Edits to a minibinder against a TraR/DksA zinc finger protein

An arginine stood out at the binding site of the TraR/DksA C4-type zinc finger protein from Acidimicrobiia, projecting from a helix between a glutamate and another arginine. Beside this charged strip lay a less polar surface of leucine, methionine, alanine and glutamine. The starting binder was a helical protein of 65 residues. All structures here were predicted, and every outcome was computed from their interfaces, not measured.

Target sequence: MAPLTDTERSGLRDQLLDERVRMERQLASLERNFAELVESADLQPPDDEHDPDATTAYDRAQITSLATATRAQLVNVDRALAAIEDGLYGACERCGRSIGVARLQALPAATRCVTCAATG

Starting binder: SKVEKEFVKLRKKVHKKLDKLEEKDEKVADKLEIKLRIAFQAFEQGDAEKALKELKELEKEIDNQ

That arginine, target Arg22, was met by binder His15, Asp19 and Glu33. The binder's first helix also reached target Glu19, Arg25 and Ala106, while its second lay against target Leu30, Leu66 and Leu107. Each design was made from the best design so far, and its edits were kept only if they improved on it.

The first design combined Arg11Tyr and Glu33Ser. Binder Arg11, on the first helix, had formed a salt bridge with target Glu19 and a hydrogen bond to the Ala106 backbone. Binder Glu33, on the second, had paired with target Arg22 and Arg25 and hydrogen-bonded to Gln26. Predicted affinity was far lower, and the binder could not be placed reliably. Lost charge pairing was a plausible cause, though neither edit could be blamed alone.

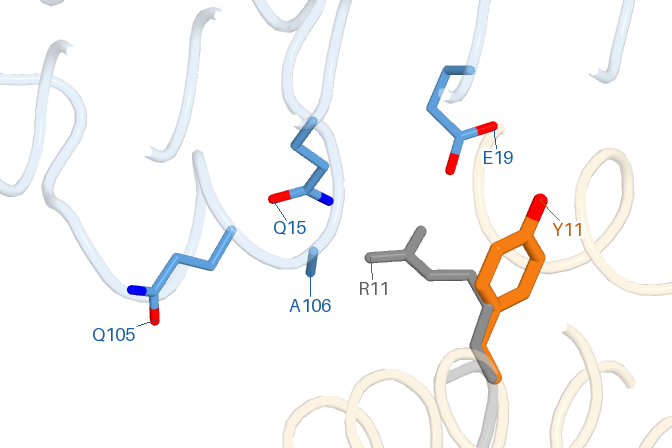
Arg11Tyr laid onto the earlier pose, with the old side chain gray, the new one orange, and target Gln15, Glu19, Gln105 and Ala106 blue. Dashes in these pictures mark polar contacts in a single prediction; the text counts only contacts that most of the models share.

Arg37Phe changed a second-helix residue that had rested against target Gln26, Leu66 and Thr70. The edit was predicted to diminish binding, so the starting design remained the best so far. No dependable arrangement of the complex emerged, leaving no contacts to explain the result.

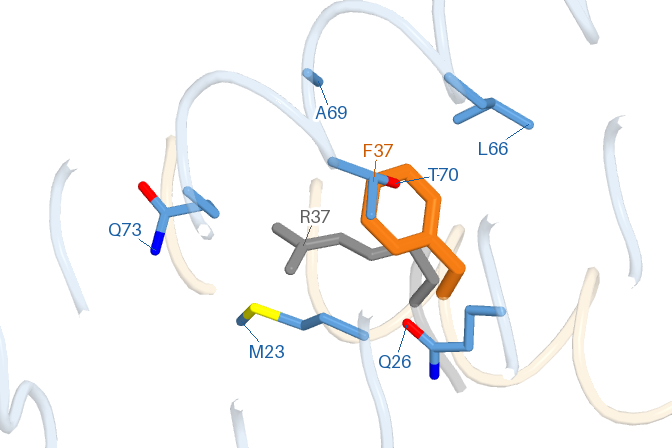
Arg37Phe with target Met23, Gln26, Leu66, Ala69, Thr70 and Gln73.

Glu22Arg reversed the charge of a first-helix residue that had lain against target Arg25 in a salt bridge. Predicted affinity was far higher, and the edit was carried forward. The new arginine still lay along target Arg25, despite their like charges. Binder Glu33 gained packing against target Arg22, while His15 lost its hydrogen bond to that residue, and contacts with target Ser29 and Met23 lapsed. Arginines can stack through their flat guanidinium groups, but the contacts did not clearly explain so large a gain.

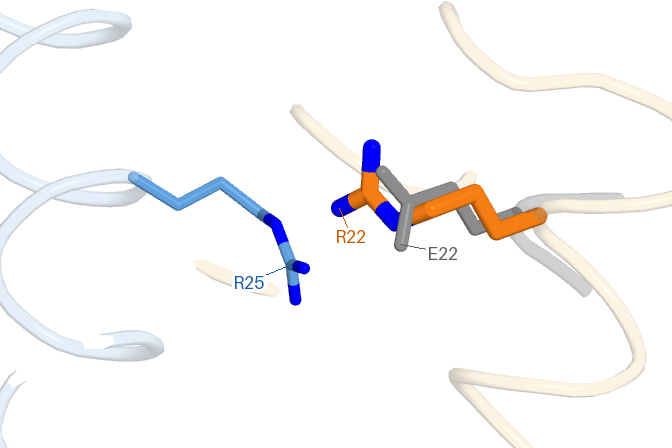
Glu22Arg beside target Arg25.

Arg37Phe was then made on this new background, where binder Arg37 had touched target Gln26, Leu66 and Thr70 and formed a salt bridge with Glu19. Here it was predicted to boost binding, giving a new best design so far. The ring settled among target Met23, Gln26, Ala69 and Gln73, although binder Glu33 and Glu44 lost their hydrogen bonds to those glutamines. An aromatic ring probably suited this uncharged patch, but its benefit depended on the residue at binder position 22.

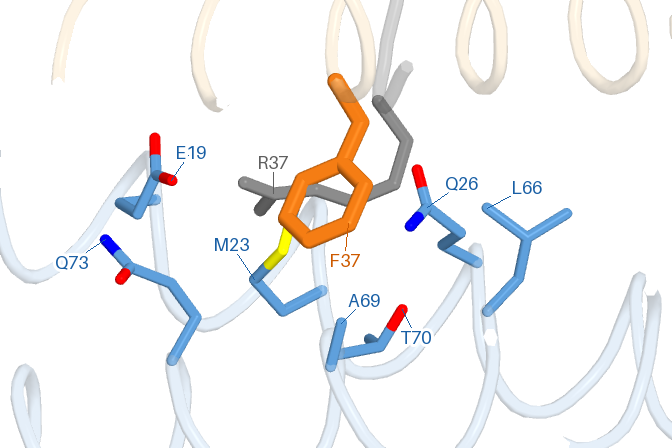
Arg37Phe with target Glu19, Met23, Gln26, Leu66, Ala69, Thr70 and Gln73.

Asp30Leu replaced an acid early in the second helix that had leaned on target Ser29. It was predicted to diminish binding greatly and was dropped. The leucine met target Leu30 and Asn33 as the binder shifted, and binder Arg22 lost its packing on target Arg25 while Glu33 lost its salt bridge. The new hydrophobic contact may have drawn the binder out of a better alignment.

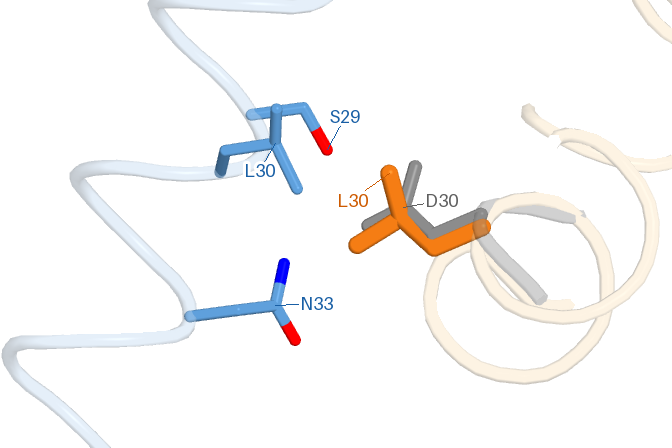
Asp30Leu near target Ser29, Leu30 and Asn33, with the old binder laid onto the new pose.

Glu44Asp shortened a second-helix side chain that had rested on Leu107, in a target loop. This design had far lower predicted affinity. Yet the aspartate still touched Leu107 and added a salt bridge with target Arg103, and binder Arg11 gained a hydrogen bond to the target backbone. These contacts did not account for the loss, a reminder that an added salt bridge need not mean a better interface.

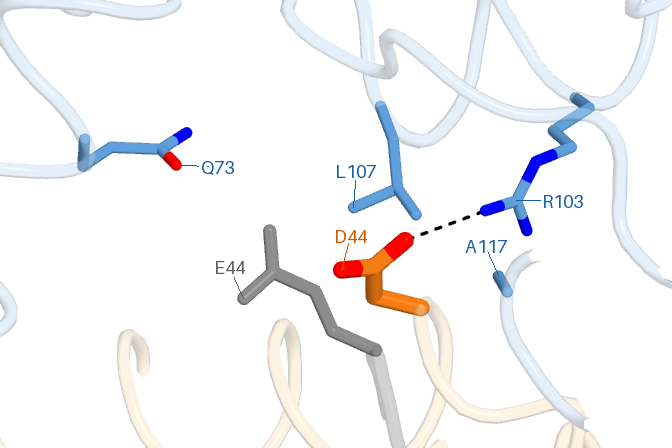
Glu44Asp with target Gln73, Arg103, Leu107 and Ala117.

Arg22Trp and Asp30Lys came together, at binder positions that had touched target Arg25 and Ser29, respectively. The pair was predicted to diminish binding sharply, and the binder's placement became uncertain. Tryptophan may have been too bulky, or lysine may have been repelled by nearby target Arg32, but the effects could not be separated.

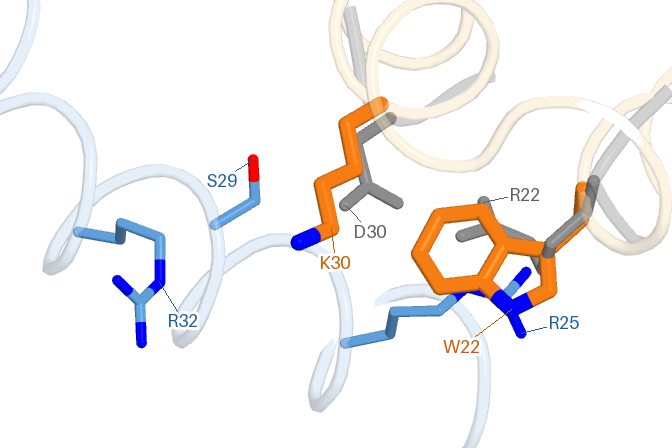
Arg22Trp and Asp30Lys laid onto the earlier pose, with target Arg25, Ser29 and Arg32.

The next design paired Arg22Glu with Lys27Glu. Binder Arg22 had lain against target Arg25, whereas Lys27 had only grazed target Glu36. Predicted affinity was much lower, with no trustworthy model of the complex. This echoed the second design, which also combined binder Glu22 with Phe37, although placing an acid near target Glu36 could have contributed.

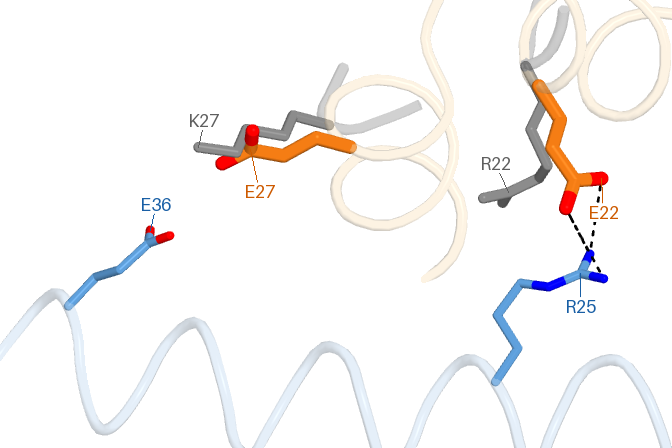
Arg22Glu and Lys27Glu with target Arg25 and Glu36.

Gln41Ile altered a second-helix residue in marginal contact with target Ala69. Predicted affinity was essentially unchanged, and the edit was not kept. Isoleucine found no consistent partner, though binder Phe37 gained contact with target Thr70. The position probably lay too near the rim for a hydrophobic side chain to become buried.

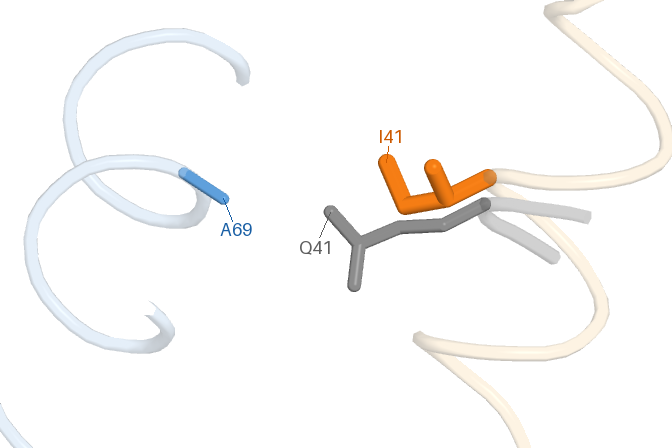
Gln41Ile near target Ala69.

Arg11Leu replaced the binder arginine that had paired with target Glu19. Predicted affinity fell far below that of the best design so far, and no clear binding position was found. As a lone edit, it suggested that this position needed a long, positively charged side chain, which also fitted the earlier design carrying tyrosine there.

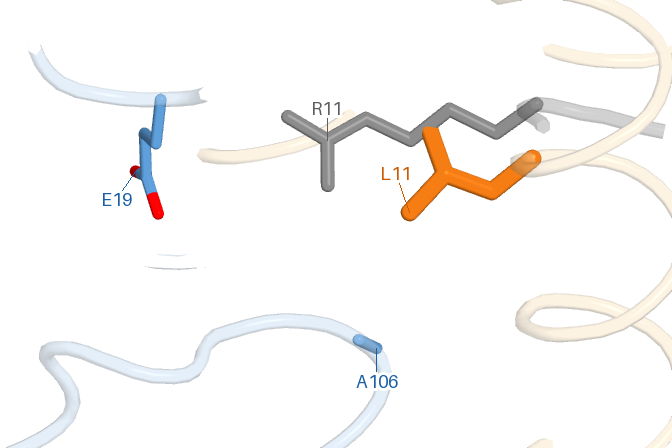
Arg11Leu with target Glu19 and Ala106.

Phe37Arg and Ile38Met changed neighbors on the second helix. The ring had contacted target Met23, Gln26, Ala69 and Gln73, and the isoleucine target Leu66. Together the edits were predicted to diminish binding severely. Arginine hydrogen-bonded to target Gln26 and touched Leu66, while methionine made no lasting contact. Poorer nonpolar packing was the likely reason, with each edit's share unknown.

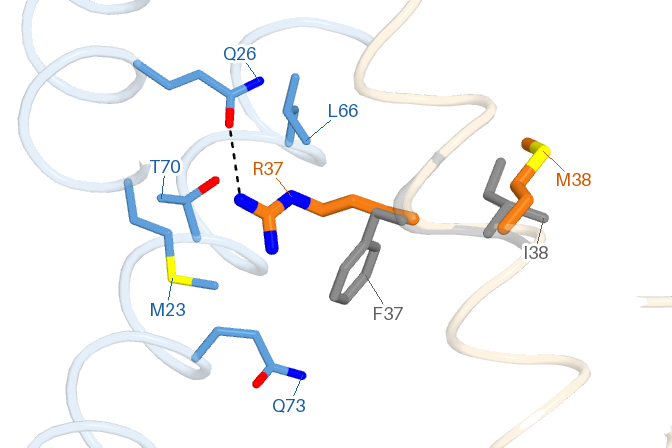
Phe37Arg and Ile38Met near target Met23, Gln26, Leu66, Thr70 and Gln73, with the old binder laid onto the new pose.

Ile34Pro edited a second-helix residue seated among target Gln26, Leu30 and Leu66. The result was a far lower predicted affinity. Proline still reached the leucines, but the binder moved, losing Arg11's salt bridge and the packing of its Arg22 on target Arg25. Proline lacks the backbone hydrogen that a helix uses for bonding, so it probably distorted the helix as well as shrinking the side chain.

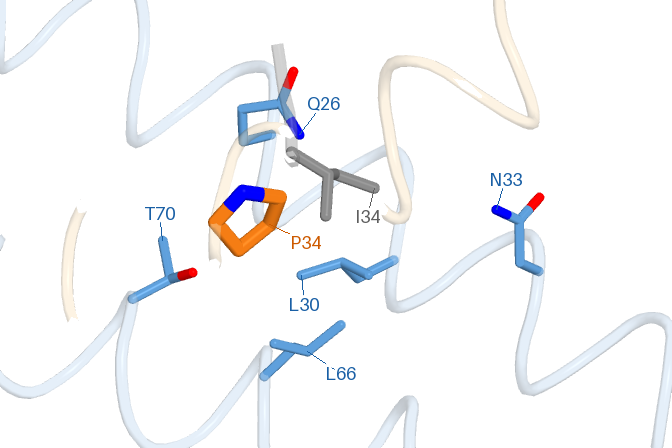
Ile34Pro with target Gln26, Leu30, Asn33, Leu66 and Thr70.

Glu33Asn put a shorter, neutral residue where the binder had formed a salt bridge with target Arg22. It was predicted to diminish binding greatly. Asparagine lay against target Gln26 instead, while binder Ile34 and Ile38 lost contact with target Gln26 and Leu66, respectively. New hydrogen bonds from binder Arg11 to the target backbone did not compensate. The glutamate's charge pairing may have helped hold the second helix in place.

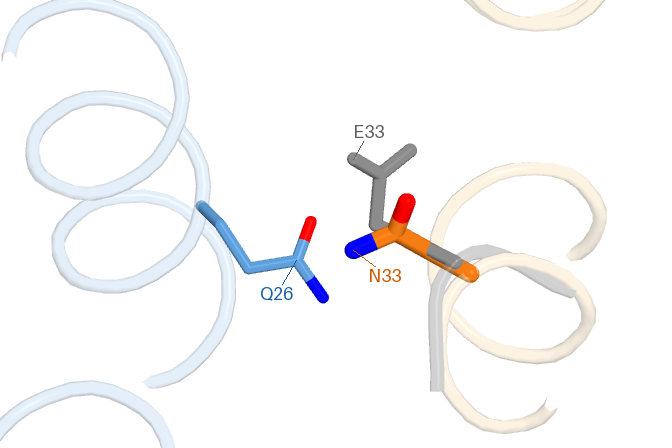
Glu33Asn beside target Gln26, with the old binder laid onto the new pose.

Arg22Pro and Phe37Leu changed the binder arginine alongside target Arg25 and the ring among target Met23, Gln26, Ala69 and Gln73. Predicted affinity was lower. Proline had no stable contact with the target, and leucine reached only target Gln26 and Leu30. New salt bridges, from binder Asp19 to target Arg25 and from binder Glu26 to target Arg32, may have partly offset the lost packing.

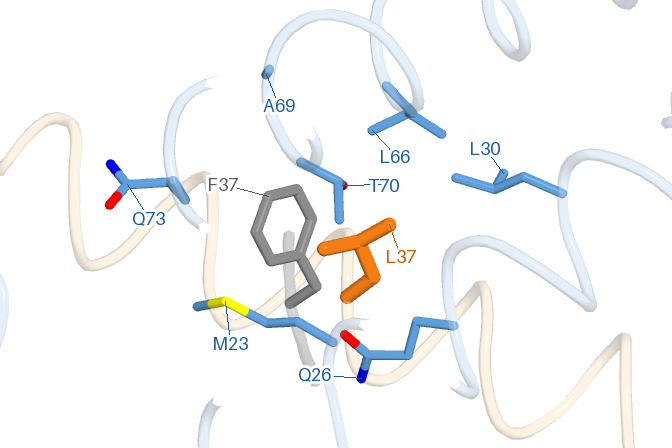
Phe37Leu with target Met23, Gln26, Leu30, Leu66, Ala69, Thr70 and Gln73.

Phe40Tyr and Phe43Tyr added hydroxyls to second-helix rings that had covered target Leu107, with Phe43 also touching Ala106. For this pair, predicted affinity was much lower. Binder Tyr43 kept the same partners, but Tyr40 hydrogen-bonded to target Glu19, which lost its salt bridge with binder Arg11. Binder Phe37 also left target Met23. Competition for Glu19 was a plausible cause, though neither tyrosine was tested alone.

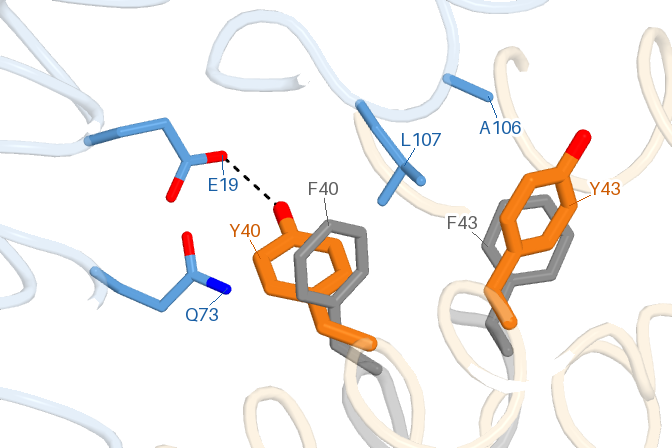
Phe40Tyr and Phe43Tyr with target Glu19, Gln73, Ala106 and Leu107.

Val8Ala and Glu44Gln changed a residue on each helix, where valine had touched target Ala106 and glutamate target Leu107. The combination was predicted to boost binding, and both edits were carried forward. Alanine fitted against target Gln105 and Ala106, glutamine kept Leu107 and hydrogen-bonded to target Gln73, and binder Glu4 gained packing on target Ala102 and Arg103, with a salt bridge to the latter. The smaller residue may have let the first helix approach more closely, and the amide may have suited Gln73, but neither edit could take sole credit.

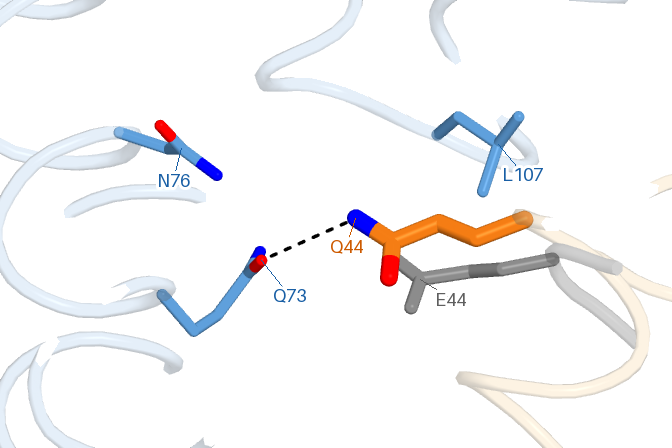
Glu44Gln with target Gln73, Asn76 and Leu107.

Phe7Ile was combined with Glu33Ser. Binder Phe7 had only brushed target Ala106, while Glu33 had bridged target Arg22 and Arg25. Predicted affinity was lower, and the edits were discarded. Isoleucine sat against target Ala106, but serine scarcely reached Gln26 and could not pair with the arginines. The missing charge was the likelier cause, in line with the other designs that replaced Glu33.

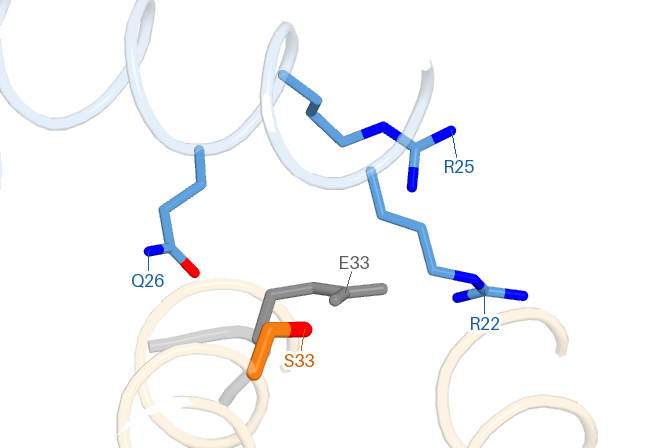
Glu33Ser with target Arg22, Arg25 and Gln26.

The best design overall carried Val8Ala, Glu22Arg, Arg37Phe and Glu44Gln. Its predicted affinity was far higher than that of the starting design, and its interface was modelled with confidence.

Final binder: SKVEKEFAKLRKKVHKKLDKLREKDEKVADKLEIKLFIAFQAFQQGDAEKALKELKELEKEIDNQ

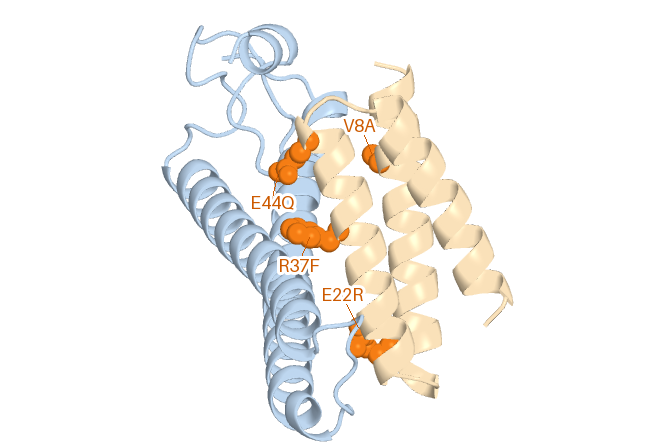
The whole final complex, with the target pale blue, the binder pale orange and the side chains that differ from the start as orange spheres.

The predictions favored a binder with a nonpolar center flanked by charge pairs. Binder position 11 called for arginine facing target Glu19, and position 33 for glutamate facing target Arg22 and Arg25, with Asp30 retained near target Ser29 and Arg32. Binder Ile34 and Ile38 covered the target's Leu30 and Leu66 patch, and Phe40 and Phe43 covered its Leu107. Arginine was preferred to glutamate at binder position 22 despite the nearby positive charge, and only with it in place was phenylalanine favored at 37. A small residue at 8 and glutamine at 44 were favored as a pair. The changes to avoid, on these predictions, were removing the charge at 11 or 33, leucine at 30, proline in the interface helices, aspartate at 44, and tyrosines at 40 and 43 together.